An arginine on a loop near the end of the target chain presents a positive charge at a binding site that is otherwise rich in tyrosines. The target is a gamma-glutamylcyclotransferase AIG2-like domain-containing protein from Rhodobacterales.

Target sequence: MTNFFGYGSLVNLKTHKYLNPHPTEIEGWKREWVSSSIHNIAFLSVIPCNFTILQGMRASTKNIGWHALDSRETGYKRHDLPQYGMQMYIGDPAYIDKNIKKPILLSYLDCVIQGFYQHFGREGVAAFFQTTNNWDHPILDDRNSPQYPRSTILSENELNLVNKHLENL

Starting minibinder: MKRFSEMNPSEQLKAVIQAAFDFQAIAFNSDRFTDEEIDATLVALYEKERELRKELGLPTIGLH

Structure prediction before any mutation:
């Protein structure tokens, strides 16, 4: 079995049933919004960043389950974290357009923040915003017709928490 | 709307996503399936998801 480290939607256990999920953290990486080269959306990736603590979710695949997870994470490449015994997905440069700020899907952001709230609480949501770069992308409110395939239903408290942080951007 | 063939593409997409999640819950927590069966089933469901998303004009890349 090999462990993965999720820093976005994989933190939300409503999106998968991989084995032995455990909240954890790594040092030396920061999340960033990047624009898709093939779609009019932004997605989360990571970049090296000294002295940064990045919260996330550790979980395990079965022996050959990486093929299926790779298929779910089309547009990313696996990156080894040997000091942690984990691998993580980094946005594939072929799928990133550095020249334009494409919109963040709110249904996607909702799903990610719900995961952080569930596993790290309000402090973890604040840390998510503090450890994520490139908030200068527009936000597309698709809550009424979600474009994100693994969108989730948020409680009133969760919606209020997301909205409050977005107002402070 | 009960049968998959009677669903519109948007309903089919939701059904395929739910099927992949439900299959994971069963397959990862039991010995009912070999690793090869699990892999093939999930890959097939994710490929169908991407086909439906393409038909609907939705993003087809992973949003990690």

The 64-residue binder meets the target with two helices and a C-terminal tail. All structures here are computed, as is every verdict on whether a mutation helps, hurts or leaves binding alone; nothing is measured. Each design mutates the template, the best binder so far, and the mutation is carried forward only if it improves on that template.

## Position 64

What happens when the binder's last residue changes from histidine 64 to tryptophan? The modelled interaction gets weaker. Histidine nestles among the target's Tyr7, Leu10, Glu73, Tyr76 and Tyr89. Tryptophan keeps several of these neighbours but loses Tyr89 and the side-chain hydrogen bond to Glu73, while the binder's Leu63 loses a backbone hydrogen bond to target Tyr148. The larger ring probably unsettles the tail.

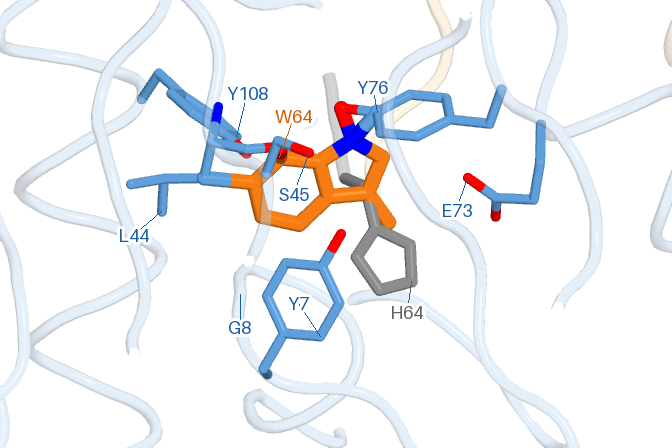
Histidine 64 to tryptophan, with the old side chain in gray, the new in orange and target residues, including Tyr7, Glu73 and Tyr76, in blue. In every panel, a dashed line is a polar contact in that particular model; only those that persist from model to model count as bonds in the text.

## Position 42

How does the second helix take leucine 42 to arginine? This design underperforms in silico. Arginine retains leucine's contact with target Ala68 and adds a hydrogen bond to target Tyr18, but elsewhere the binder loses contacts with the target's Lys14, Lys17 and Tyr95. The new bond may not repay the cost of placing a charge between the proteins.

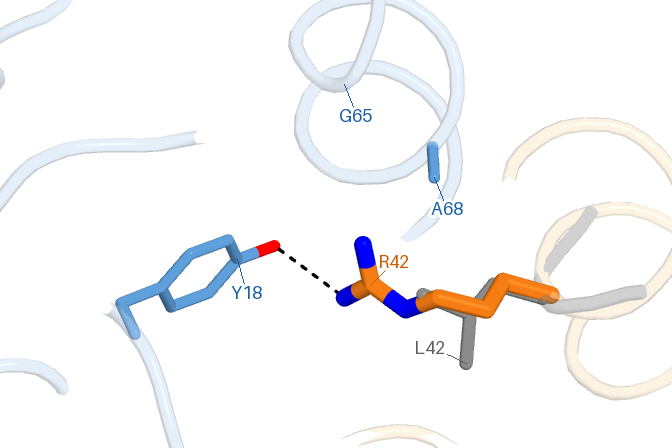
Leucine 42 to arginine, beside target Tyr18 and Ala68.

## Position 28

Does phenylalanine 28 to tryptophan, in the first helix, make a difference? Predicted binding stays about the same. Both rings lie against the target's Tyr18 and Lys62, and tryptophan trades target Lys17 for Leu19. A salt bridge also appears between binder Asp35 and target Lys62, without evident benefit.

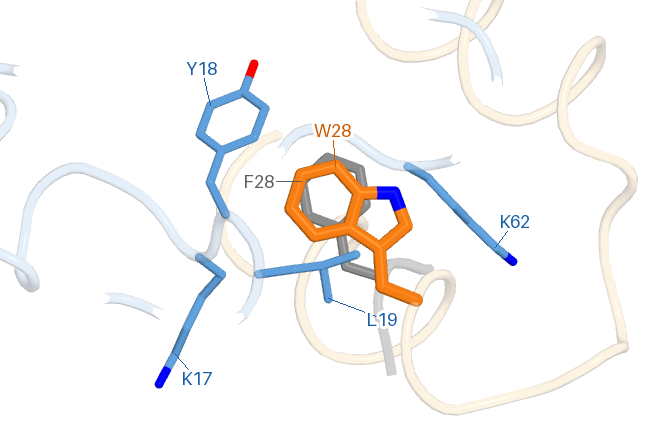
Phenylalanine 28 to tryptophan, with target Lys17, Tyr18, Leu19 and Lys62.

## Position 21

What about phenylalanine 21 to leucine, on the same helix? This mutation is predicted to boost binding, and the design becomes the template. Phenylalanine spans the target loop from Lys14 to Lys17, whereas leucine touches only Thr15 and His16. In the tail, binder His64 gains a backbone hydrogen bond to target Tyr108 and loses one to Ser9. The smaller side chain may let the binder settle better, though the local contacts alone do not explain the gain.

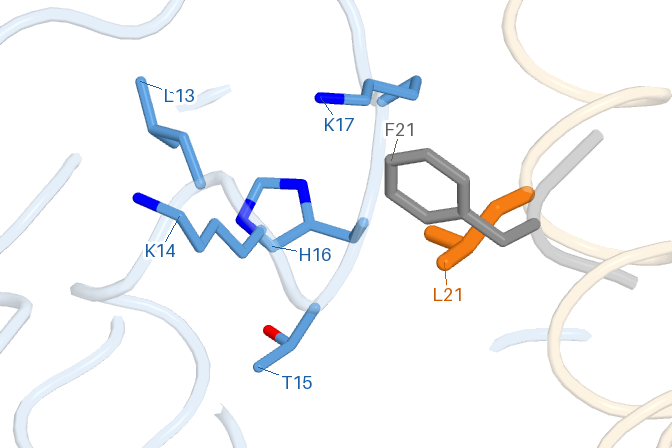
Phenylalanine 21 to leucine, along the target stretch from Leu13 to Lys17.

## Position 53

What follows from arginine 53 to valine, in the second helix? The design performs on a par with the template in silico. Valine touches target Pro149 just as arginine does, so that contact seems to need neither length nor charge. Elsewhere, binder Tyr46 gains a hydrogen bond to target Tyr18, and binder Arg50 loses one to target Ser71.

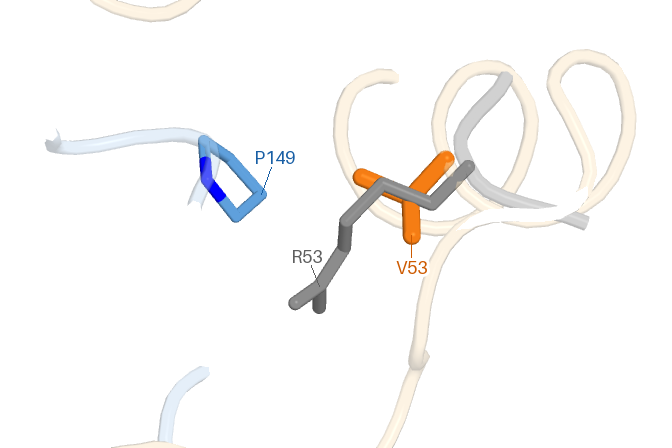
Arginine 53 to valine, next to target Pro149.

## Position 53 again

And how does arginine 53 to isoleucine fare? The modelled interaction is again essentially unchanged. Isoleucine also preserves the contact with target Pro149, and binder Arg50 gives up the same hydrogen bond. With all three side chains comparable, the template keeps arginine.

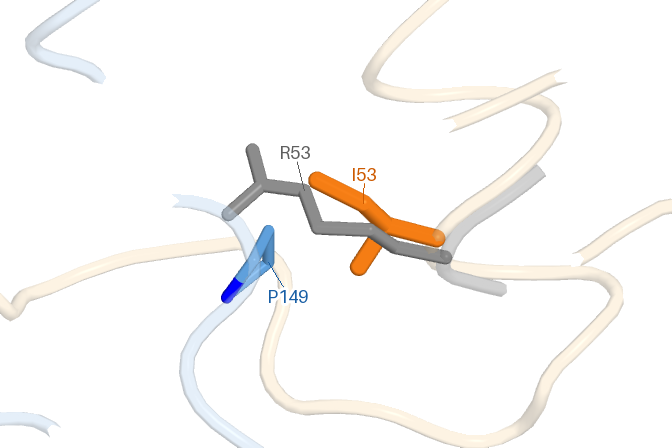
Arginine 53 to isoleucine, next to target Pro149.

## Position 49

What does glutamate 49 to tyrosine do, one helical turn away? It is predicted to diminish binding sharply. Glutamate forms a salt bridge with target Arg150, which neutral tyrosine cannot reproduce. The mutant cannot be placed reliably on the target, so its contacts are unknown, but losing the charge pair is a likely cause.

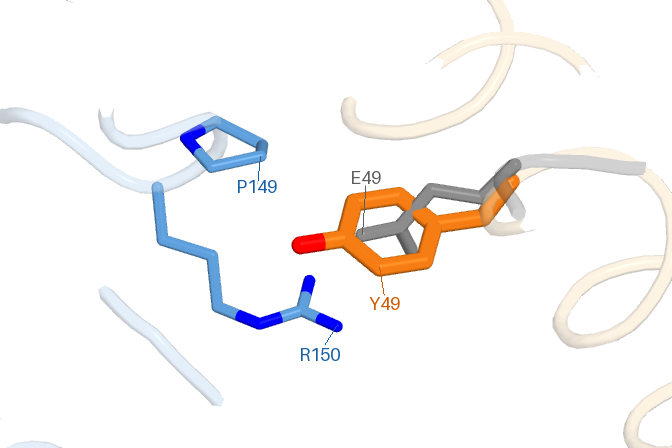
Glutamate 49 to tyrosine, overlaid on the template's pose near target Pro149 and Arg150.

## Position 58

How does the tail respond to leucine 58 to methionine? Computed binding holds steady. Leucine rests against target Gln147, and the longer methionine reaches Pro149 as well. An added contact does not necessarily make a better design.

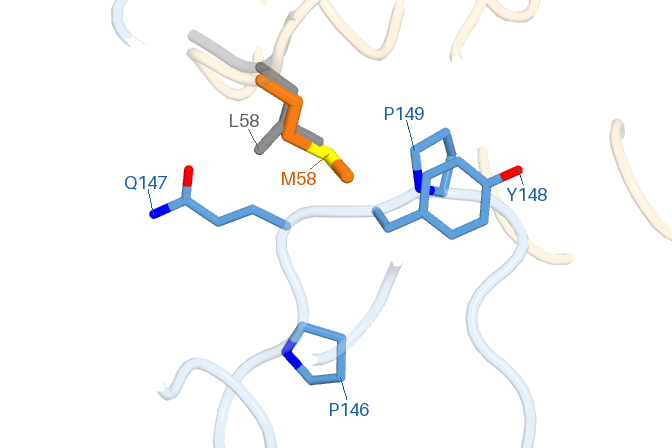
Leucine 58 to methionine, along the target loop from Pro146 to Pro149.

## Position 59

Next door, what is the effect of proline 59 to lysine? The modelled interaction gets much weaker. Proline sits against the target's His39 and Ile41, while lysine only grazes that loop, and binder Thr60 loses its backbone hydrogen bond to His39. Proline's ring plausibly supplies both a compact nonpolar surface and the stiffness that steers the tail.

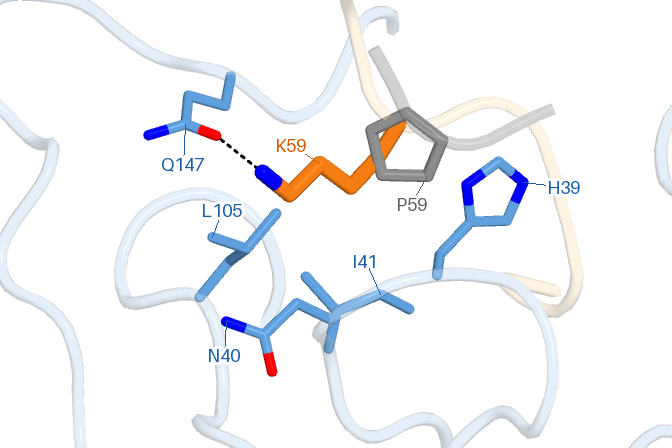
Proline 59 to lysine, near target His39, Asn40 and Ile41.

## Position 63

Further along the tail, does leucine 63 to methionine change anything? The design outperforms the template in silico and replaces it, carrying Leu21 along. Methionine keeps leucine's contacts with the target's Tyr108 and Tyr148 and also reaches Ile41. Its backbone still hydrogen-bonds to Tyr148, but switches from target Ser9 to Tyr108. A flexible, unbranched chain may fit better among these rings.

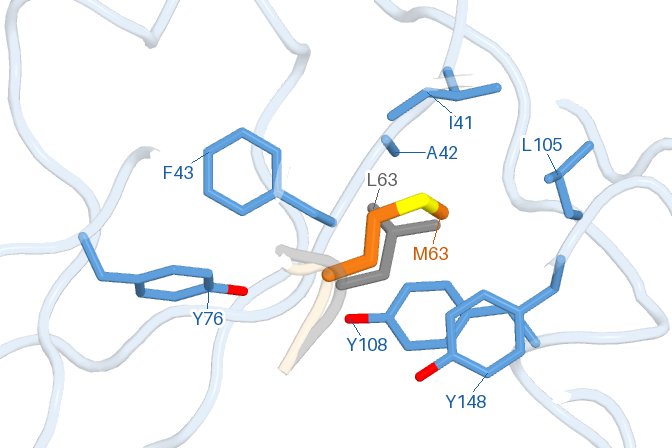
Leucine 63 to methionine, among target Ile41, Phe43, Tyr108 and Tyr148.

## Position 28 again

What comes of phenylalanine 28 to tyrosine? Predicted binding scarcely moves. The ring stays on target Tyr18, exchanging Leu19 and Ile64 for Lys17 and Lys62. Binder Asp35 gains a salt bridge to target Lys62 and a hydrogen bond to Asn63, while binder Ile38 leaves target Ile64. These shifts may offset one another.

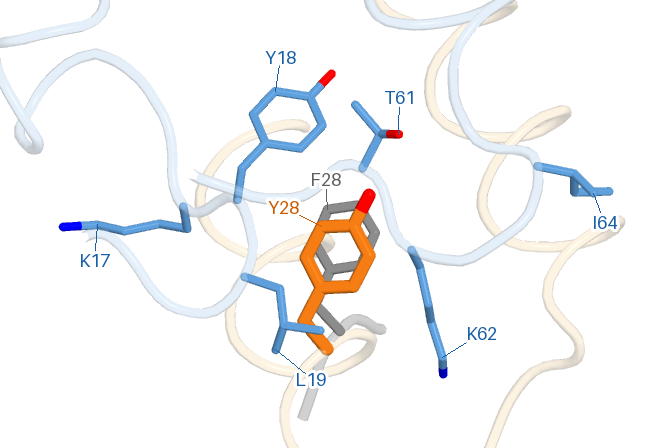
Phenylalanine 28 to tyrosine, with target Lys17, Tyr18, Leu19, Lys62 and Ile64.

## Position 35

Does aspartate 35 to glutamate, early in the second helix, shift the balance? The design ties with the template in silico. Both acids lie against the target's Asn63 and Ile64, and the extra length finds no new partner.

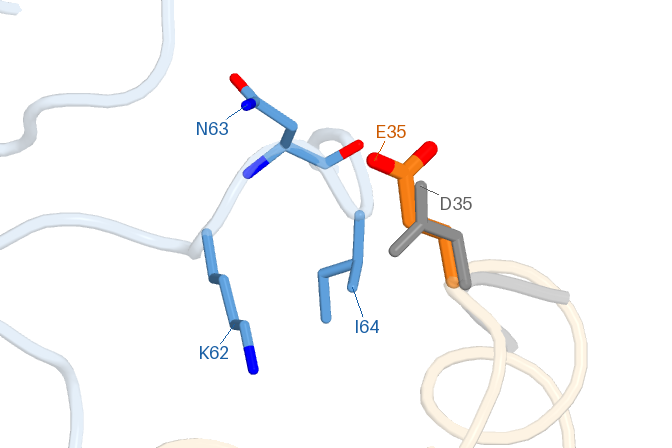
Aspartate 35 to glutamate, beside target Lys62, Asn63 and Ile64.

## Position 30

What happens with serine 30 to arginine, in the loop between the helices? The modelled interaction is about as strong as before. Neither residue makes lasting contact with the target, which probably explains the indifference, even though binder Tyr46 picks up a hydrogen bond to target Tyr18.

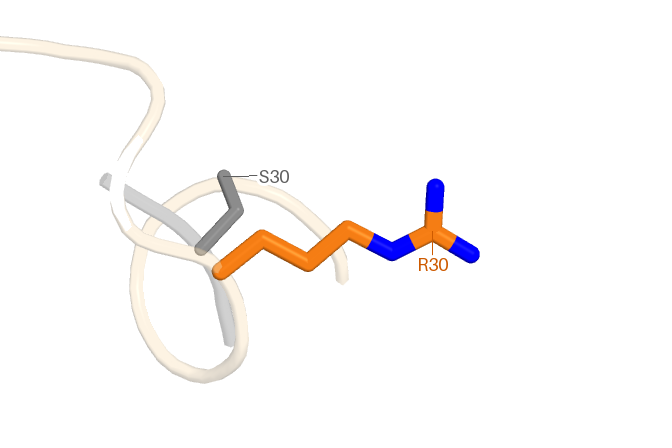
Serine 30 to arginine, with no target residue close enough to draw.

## Position 17

How does isoleucine 17 to leucine play out in the first helix? It is predicted to leave binding much as it is. Both isomers touch target Pro149, and leucine's added contact with Arg150 brings no clear advantage.

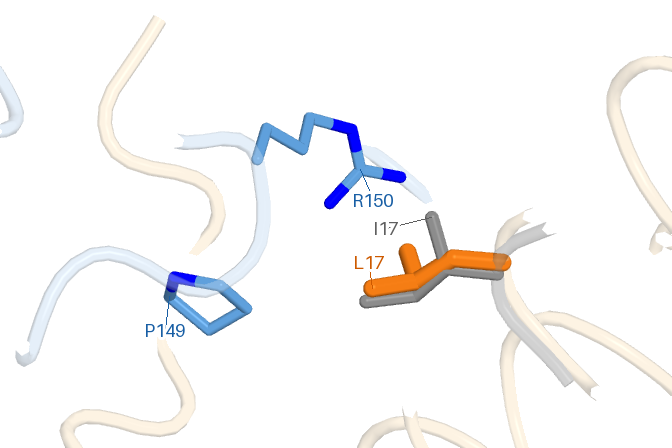
Isoleucine 17 to leucine, near target Pro149 and Arg150.

## Position 25

What does alanine 25 to valine do on that helix? In silico, the design roughly matches the template. Alanine only brushes target Lys17, and valine makes fuller contact, but leaning on a flexible lysine may be worth little.

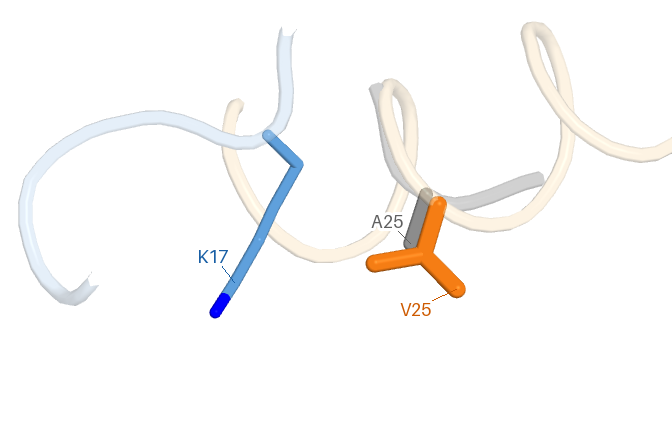
Alanine 25 to valine, beside target Lys17.

## Position 46

Does tyrosine 46 to phenylalanine, in the second helix, matter? Computed binding remains similar. Either ring rests on the target's Ala68 and Arg72, suggesting that the hydroxyl is dispensable.

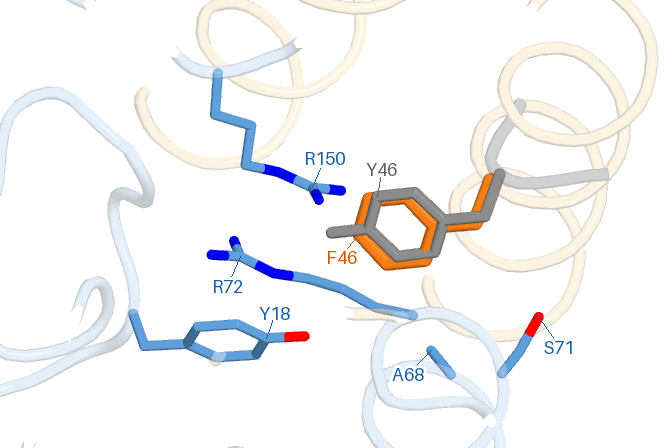
Tyrosine 46 to phenylalanine, with target Tyr18, Ala68, Ser71 and Arg72.

## The resulting binder

The best design combines phenylalanine 21 to leucine with leucine 63 to methionine. It far outperforms the starting binder in silico, and its interface is predicted with confidence.

Final sequence: MKRFSEMNPSEQLKAVIQAALDFQAIAFNSDRFTDEEIDATLVALYEKERELRKELGLPTIGMH

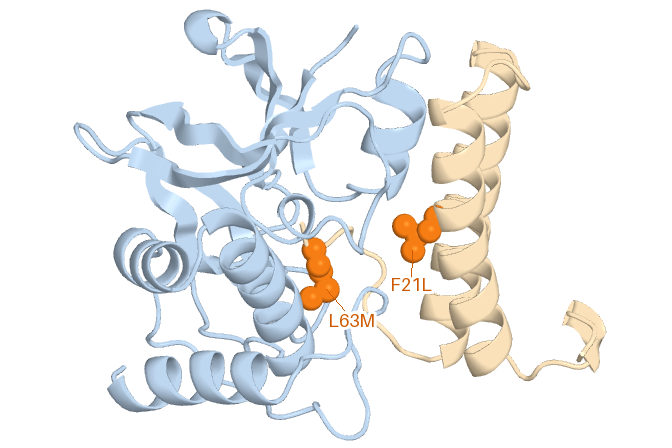
The final complex, with the target in pale blue, the binder in pale orange and the binder's Leu21 and Met63 as orange spheres.

What, then, does this target want? The predictions favor an acidic side chain at binder position 49, facing target Arg150, and a closely fitted tail. In that tail they prefer proline at 59 against target His39 and Ile41, flexible nonpolar methionine at 63 against target Tyr108 and Tyr148, and histidine over tryptophan at 64. On the helices, they favor leucine over phenylalanine at 21 and over arginine at 42.

Binder positions 17, 25, 28, 30, 35, 46, 53 and 58 tolerate the substitutions tried, with no predicted gain even where contacts are added. The mutations to avoid most, by these predictions, are glutamate 49 to tyrosine and proline 59 to lysine, followed by extra bulk at 64 and a positive charge at 42.